Nanobody mutations against a HicA family toxin

Target, a type II toxin-antitoxin system HicA family toxin from unclassified Cyanobacteriota: MPNLKRSKLLGWLGRQPDVWVEHKGGKHPDLVHVGHGADERRMVLPSHNRSDAYPIGIIQELAQLLGIEDWHKLPEFVRNKVVLHAVG

Starting nanobody (VHH): QVQLQESGGGLVQAGGSLRLSCAASGTIFSLLVMGWYRQAPGKERELVAGINDGGKTHYADSVKSRFTISRDNAKNTVYLQMNSLKPEDTAVYYCAAYYLDDTDDVYWGQGTQVTVSS

The predicted pose of the binder on its target:
């Protein structure tokens, strides 16, 4: 599994057209918003630790939320700063 | 450290408008993600609107089309234009800031009260 740092993931998510990362600070987990209005979907990202590693299940869930068919591509997209196609 | 100062809150009748301002200091403003949050009594603090360093915006569904967030990097200031205010918008409004690539620290202002009377 490629090393996927939290800071790189959050920065990359924040650059995607229909994605907003809500960061409340402290003990609160990050909340990823995808889409707009009543059809907006949300996912919690674990707020824990400096390990910069997310469990595979989190990567898979995030890929599904973003419409990435092959979740193995997500770390590569982050590393290469790929901008996903906007929804709507 | 990043310091945030809100202003522009007050009492307004339903249907009215207010503009909140948040001046930032202690950093390079153009690198910040800025947001407005609100907290009504007995409720959790909720995201109202956000604007990133590139100008991309996000709004809570409850305020979409009524509120507009904007930033003026020359004045180190973010604004929340609140139109068509409803009693449900009554809350303490907080300005928040963080760096997109460093989300462990969120900087908060002291809050400004907005009260919307019927």
């Amino acid at each position: 599994m490629p090393n996927l740092k939290r800071s790189k993931l959050l920065g990359w998510l924040g650059r995607q057209p229909d994605v907003w990362v809500e960061h409340k600070g402290g003990k609160h987990p990050d909340l990823v918003h995808v889409g707009h209005g009543a059809d907006e979907r949300r996912m919690v990202l674990p707020s824990h630790n400096r390990s910069d590693a997310y469990p595979i299940g989190i990567i898979q869930e995030l890929a599904q939320l973003l419409g990435i068919e092959d979740w193995h591509k997500l770390p590569e997209f982050v590393r290469n700063k790929v901008v996903l196609h906007a929804v709507g | 450290q990043v310091q945030l100062q809100e202003s522009g809150g007050g009492l307004v009748q339903a249907g009215g408008s207010l503009r909140l301002s948040c001046a930032a200091s202690g950093t390079i403003f153009s690198l910040l993600v800025m947001g407005w949050y609100r907290q009504a009594p007995g409720k959790e603090r909720e995201l109202v609107a956000g604007i990133n360093d590139g100008g991309k915006t996000h709004y809570a569904d409850s305020v979409k089309s009524r509120f507009t967030i904007s930033r003026d990097n020359a004045k180190n200031t973010v604004y929340l234009q609140m139109n068509s205010l409803k009693p449900e918008d009554t809350a303490v409004y907080y300005c928040a800031a963080y760096y997109l690539d460093d989300t462990d620290d969120v900087y908060w202002g002291q809050g400004t009260q907005v009260t919307v009377s019927s």

The site took in a target helix from Arg6 to Arg15, a strand from Val19 to Glu22, the following loop with His23 and Lys24, and a stretch from His33 to Glu40. At the start, the nanobody's CDR1 and CDR2 gathered around target Trp20, while CDR3 reached the helix and the His23 loop.

Target residues are labelled as such below, and all others belong to the nanobody. Numbering is sequential along each chain and follows no antibody scheme. All structures and binding outcomes were computational estimates, and none was measured. Each step mutated the template, meaning the best design so far.

Step 1 combined Gly50Gln, Asp53Trp and His58Tyr in CDR2 with Asp104Thr in CDR3. Gly50 had grazed target Trp20, His58 had rested on target Trp20 and His33, and Asp53 and Asp104 had formed salt bridges with target Arg15 and Arg6, respectively. The variant ranked far worse than the starting design. It had no reliable pose, and the loss could not be assigned to one mutation.

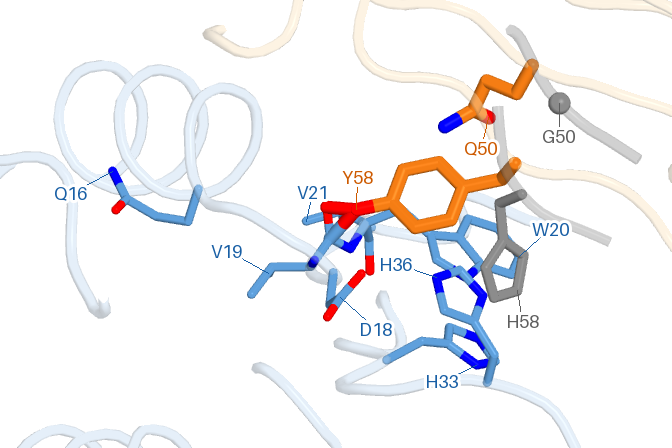
His58Tyr and Gly50Gln, with old side chains in gray, new ones in orange, and target residues including Trp20 and His33 in blue. In every panel, a dashed line is a polar contact in that particular model; the text follows the consensus of the predictions, so the two can differ.

Step 2 made Gly50Tyr alone, at the glycine lying just against target Trp20. The predicted loss was large. No dependable pose emerged, perhaps because there was no room for a ring so close to the tryptophan.

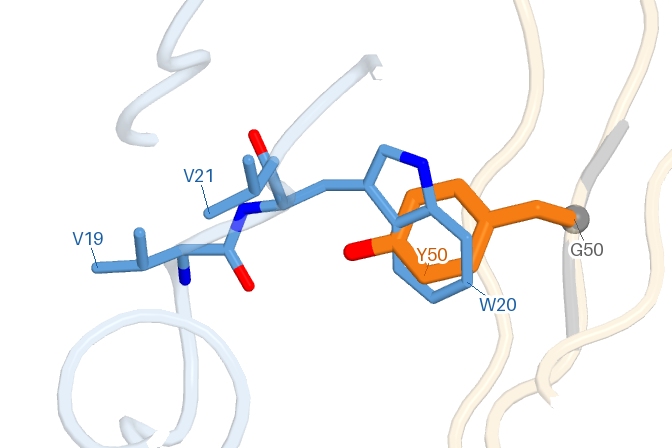
Gly50Tyr beside target Val19, Trp20 and Val21.

In step 3, Asp104Ala removed the CDR3 carboxylate that had paired with target Arg6. The variant outperformed the starting design in silico and became the template. Ala104 made no lasting contact, but framework Tyr37 and Trp108 now lay against target Lys24, and Tyr37 gave up its hydrogen bond to the backbone of target His23. Releasing the salt bridge may have let the framework settle against that loop.

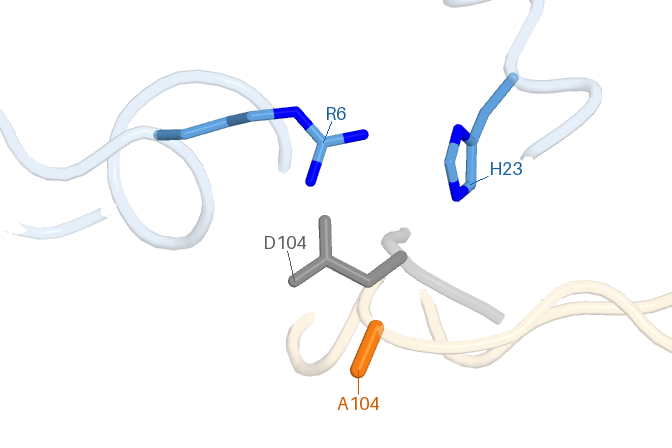
Asp104Ala with target Arg6 and His23.

Step 4 introduced Asp102Gly at a CDR3 position with no steady hold on the target. This brought a predicted gain and was carried forward. The backbones of Gly102 and Ala104 hydrogen bonded to target Arg6 and His23, respectively, and Tyr37 left target Lys24 to bond with target Glu22. Asp101 traded a salt bridge with target Arg15 for contact with target Ser7, and Thr103 left target Leu10. Glycine's flexibility probably allowed the loop to turn its backbone toward the target.

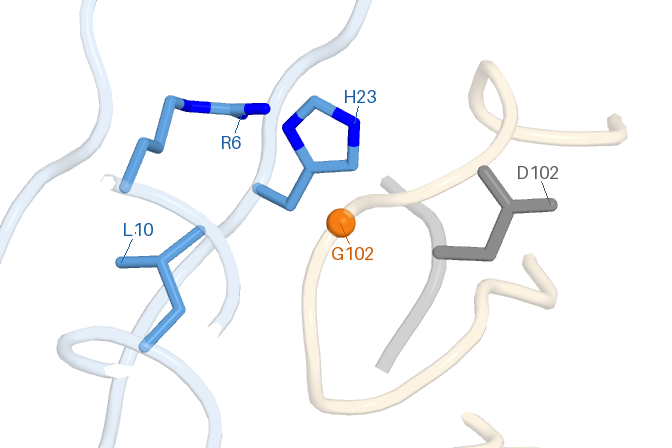
Asp102Gly with target Arg6, Leu10 and His23.

Step 5 was Tyr98Pro in CDR3. The tyrosine had hydrogen bonded to the backbone of target Val21 and leaned on target His23. By the model, the variant was far less likely to bind. It could not be placed with confidence. Proline lacks both the aromatic ring and the hydroxyl, and may also have distorted the base of the loop.

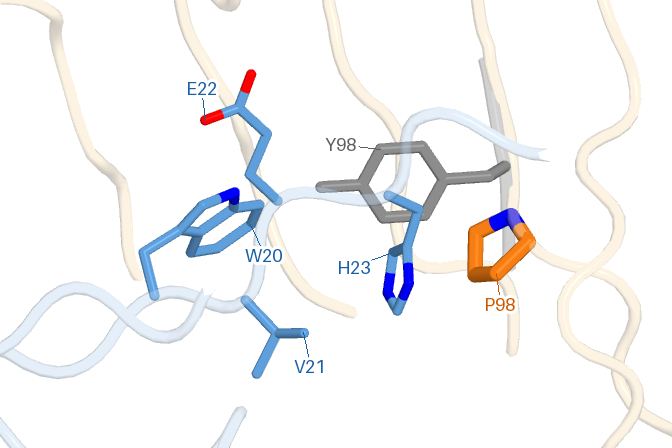
Tyr98Pro along target Trp20 to His23.

Step 6, Leu100Phe, changed the CDR3 residue lying on the target helix at Gly11, Gly14 and Arg15. The result was a poorer predicted binder. Phe100 kept target Gly11 and Arg15 but lost Gly14. The glycines leave a shallow patch on the helix, which a branched aliphatic side chain may fit better than a rigid ring.

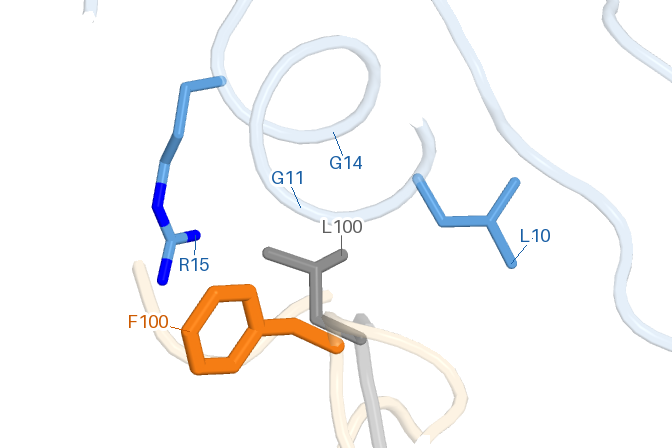
Leu100Phe with target Gly11, Gly14 and Arg15.

Step 7 made Asp105Thr in CDR3, where the aspartate had touched target Gly25 and hydrogen bonded to the backbone of target Gly26. It underperformed the template in silico. Thr105 only brushed target His23, Leu100 came away from target Gly11 and Gly14, and Asp101 left target Ser7. The cost may have come from this wider shift of CDR3 off the helix.

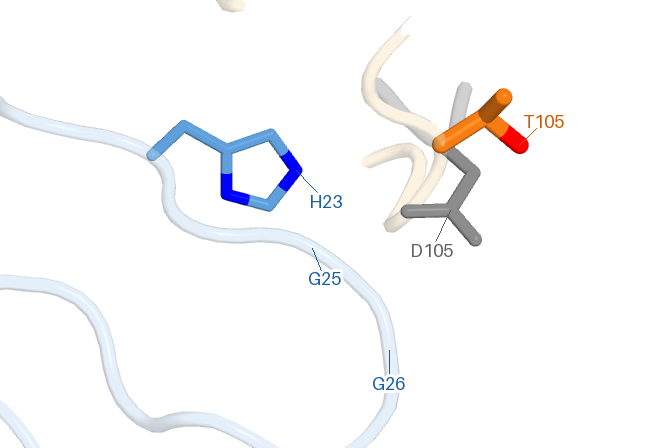
Asp105Thr near target His23, Gly25 and Gly26.

Step 8 joined Val33Thr in CDR1, Asn52Ser and His58Tyr in CDR2, and the reversion Gly102Asp. The first three positions had all touched target Trp20, with His58 also on target His33. Asn52 had bonded to the backbone of target Gly14, and Gly102 to target Arg6. The set ranked worse. Contacts with target Trp20 survived, and Tyr58 added hydrogen bonds to target His33 and Glu40. However, the bonds to target Gly14 and Arg6 disappeared, as did those from Ala104 and Asp105 to the target's His23 loop. These losses plausibly outweighed the additions.

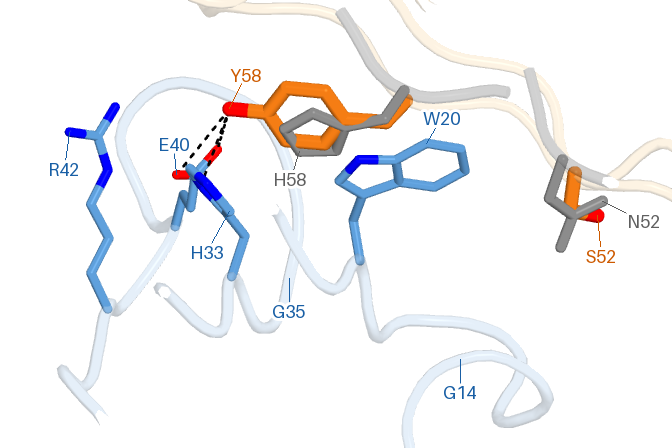
His58Tyr and Asn52Ser among target Gly14, Trp20, His33 and Glu40.

Step 9 altered CDR2 with Gly50Ala, Ile51Pro, Lys56Ile and Tyr59Asn. Lys56 had hydrogen bonded to the target backbone at Gly14, Gln16 and Val19. Gly50 and Ile51 had only skimmed target Trp20, and Tyr59 target Glu40. A large predicted loss followed, with no trustworthy pose. Isoleucine cannot replace lysine's bonds to backbone carbonyls, and proline could have disrupted the nanobody's strand, but neither effect was isolated.

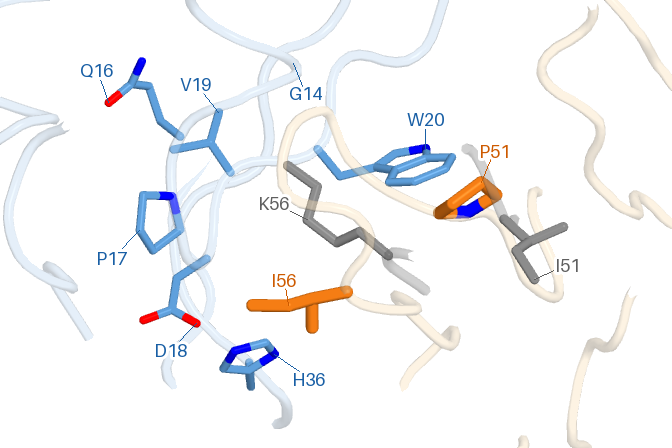
Lys56Ile and Ile51Pro with target Gly14, Gln16, Val19 and Trp20.

Step 10 altered CDR3 with Tyr99Phe, Leu100Ile, Asp105Ser and Val106Thr. Tyr99 had made no stable contact, Leu100 had covered the target helix, Asp105 had held target Gly25 and Gly26, and Val106 had lain along target His23 to Gly25. This was a better predicted binder and became the template. Phe99 and Ser105 had no steady partners, while Ile100 kept target Gly14 and Arg15. Thr106 sat on target His23 and Lys24 and hydrogen bonded to the His23 backbone. Target Lys24 also gained contact with Tyr37 and hydrogen bonds with Trp108 and the backbone of Arg45. Threonine offers a hydroxyl on a valine-like shape, which may suit this exposed backbone, though the gain belonged to all four mutations together.

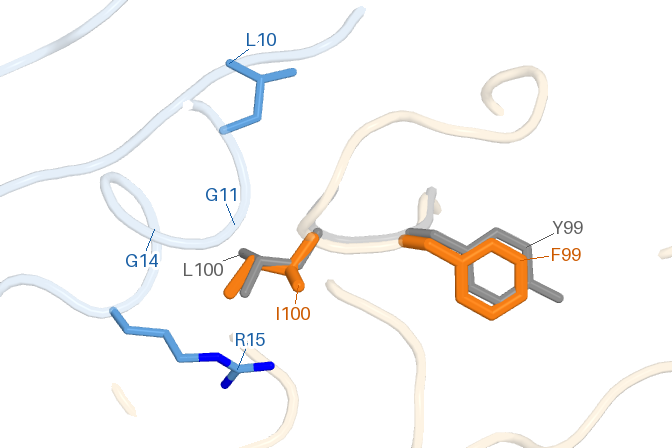
Leu100Ile and Tyr99Phe with target Leu10, Gly11, Gly14 and Arg15.

Step 11, Asp101Phe, replaced the CDR3 residue resting on target Ser7. It ranked far worse than the template. Phe101 hardly reached that serine, Ile100 lost target Gly14, Thr106 no longer packed against target His23, and Tyr37 lost its bond to target Glu22. A bulky hydrophobic ring at this polar spot probably displaced the loop.

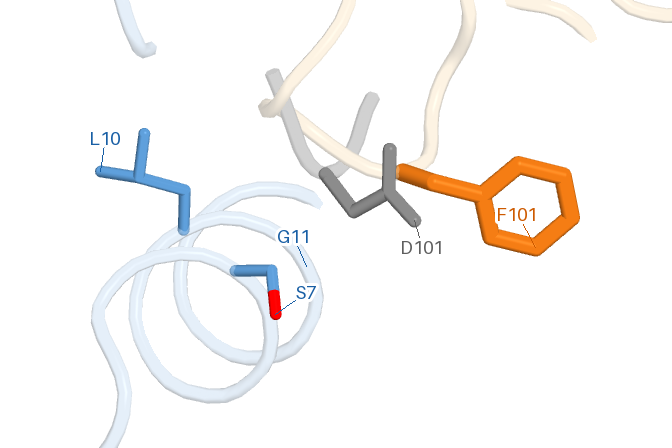
Asp101Phe near target Ser7, Leu10 and Gly11.

Step 12 made Tyr98Lys, at the tyrosine engaging target Val21 and His23. The variant underperformed by a wide margin in silico and gave no convincing pose. A flexible, charged chain presumably could not reproduce the ring's packing or the placement of its hydroxyl.

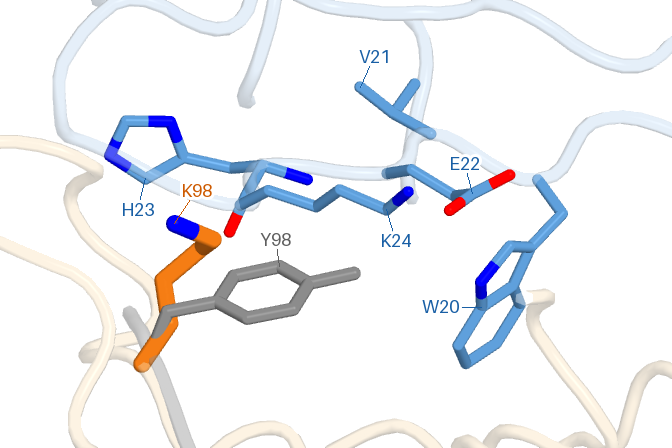
Tyr98Lys along target Trp20 to Lys24.

Step 13 combined Ile51Phe, Asp101Thr, Gly102Asn and Thr106Ser. Ile51 had grazed target Trp20, Asp101 had touched target Ser7, Gly102 had bonded to target Arg6, and Thr106 had held target His23 and Lys24. The model rated the variant much less likely to bind. With no reliable pose, contacts could not explain the result, although three of CDR3's contact positions had changed at once.

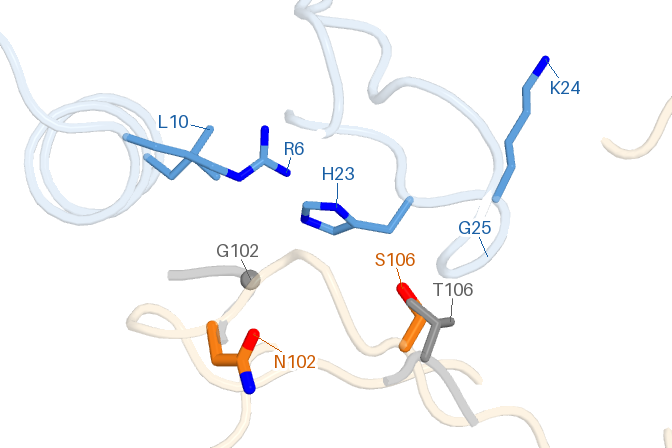
Thr106Ser and Gly102Asn with target Arg6, His23 and Lys24.

Step 14 applied Gly50Tyr to the current template, where the glycine still lay at the edge of target Trp20. The predicted loss was again large. The pose was uncertain, consistent with crowding that the changes in CDR3 had not relieved.

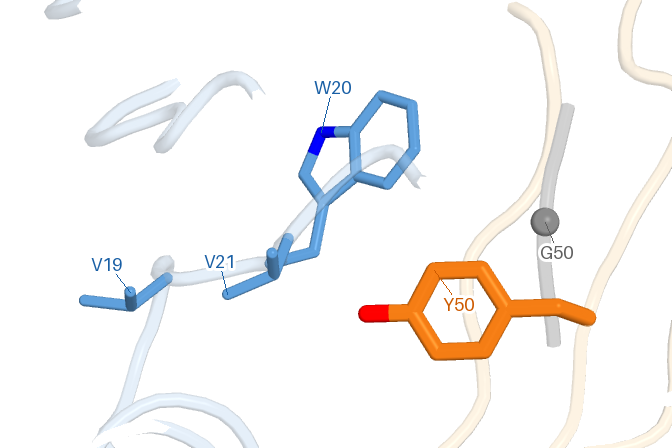
Gly50Tyr with target Val19 to Val21.

Step 15 was Tyr98Leu, exchanging the side chain that bonded to target Val21 and lay on target His23. It produced a far poorer predicted binder, with no secure placement. Hydrophobic bulk alone apparently could not stand in for tyrosine.

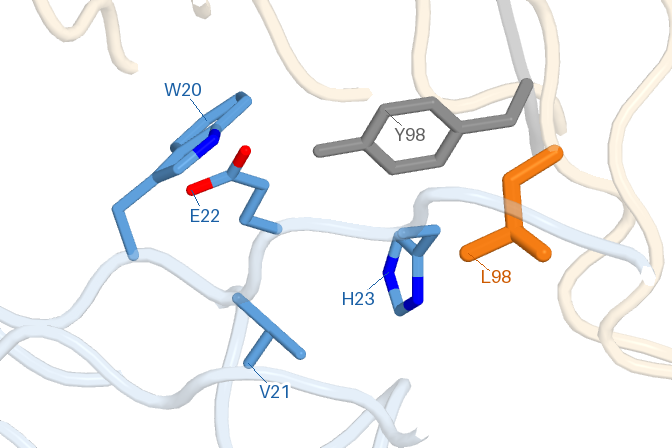
Tyr98Leu beside target Val21, Glu22 and His23.

Step 16 made Ile51Leu in CDR2, at a residue in marginal contact with target Trp20. It ranked about the same, and the template was retained. Leu51 was equally marginal, which probably explained the tolerance. A new hydrogen bond from the Ile100 backbone to target His23 brought no evident benefit.

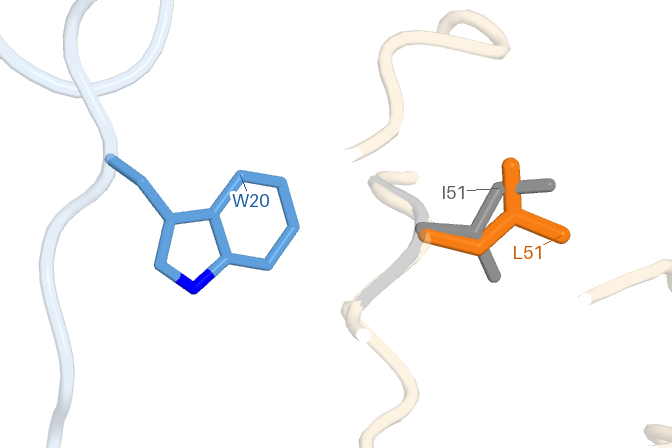
Ile51Leu beside target Trp20.

The best design overall came from step 10 and carried Tyr99Phe, Leu100Ile, Asp102Gly, Asp104Ala, Asp105Ser and Val106Thr, all in CDR3. It ranked far better than the start, and its interface was predicted with confidence.

Final nanobody: QVQLQESGGGLVQAGGSLRLSCAASGTIFSLLVMGWYRQAPGKERELVAGINDGGKTHYADSVKSRFTISRDNAKNTVYLQMNSLKPEDTAVYYCAAYFIDGTASTYWGQGTQVTVSS

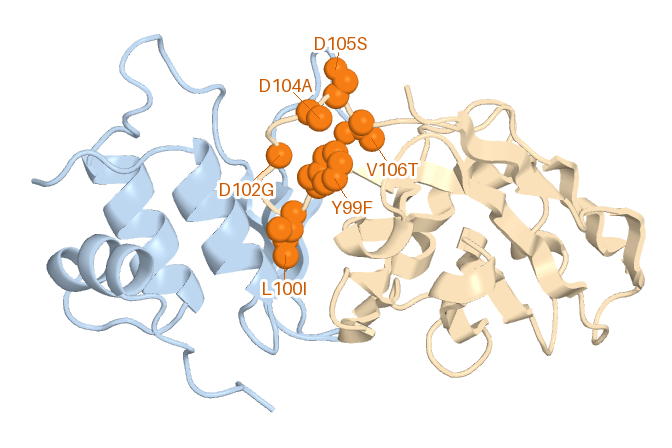
The final complex, with the target in pale blue, the nanobody in pale orange, and side chains that differ from the start as orange spheres.

The predictions favored a binder that surrounded target Trp20 and hydrogen bonded to exposed target backbone. Tyr98 had the clearest support, since proline, lysine and leucine each caused a large predicted loss. Val33, Asn52, Lys56 and His58 enclosed the tryptophan, with glycine preferred at nearby position 50. Polar Asn52 and Lys56 also bonded to the target backbone, and Asp53 paired with target Arg15, although none of these three was mutated alone.

In CDR3, the predictions favored an aliphatic residue at 100 against target Gly14, aspartate over phenylalanine at 101, glycine at 102, and alanine at 104 even at the price of a salt bridge. Thr106 and framework Tyr37, Arg45 and Trp108 held target Glu22 to Lys24 in the best model. Position 105 was ambiguous, with threonine unfavorable alone and serine accepted within a group. The mutations to avoid, by the model, were replacements of Tyr98 and aromatic rings at 50, 100 or 101.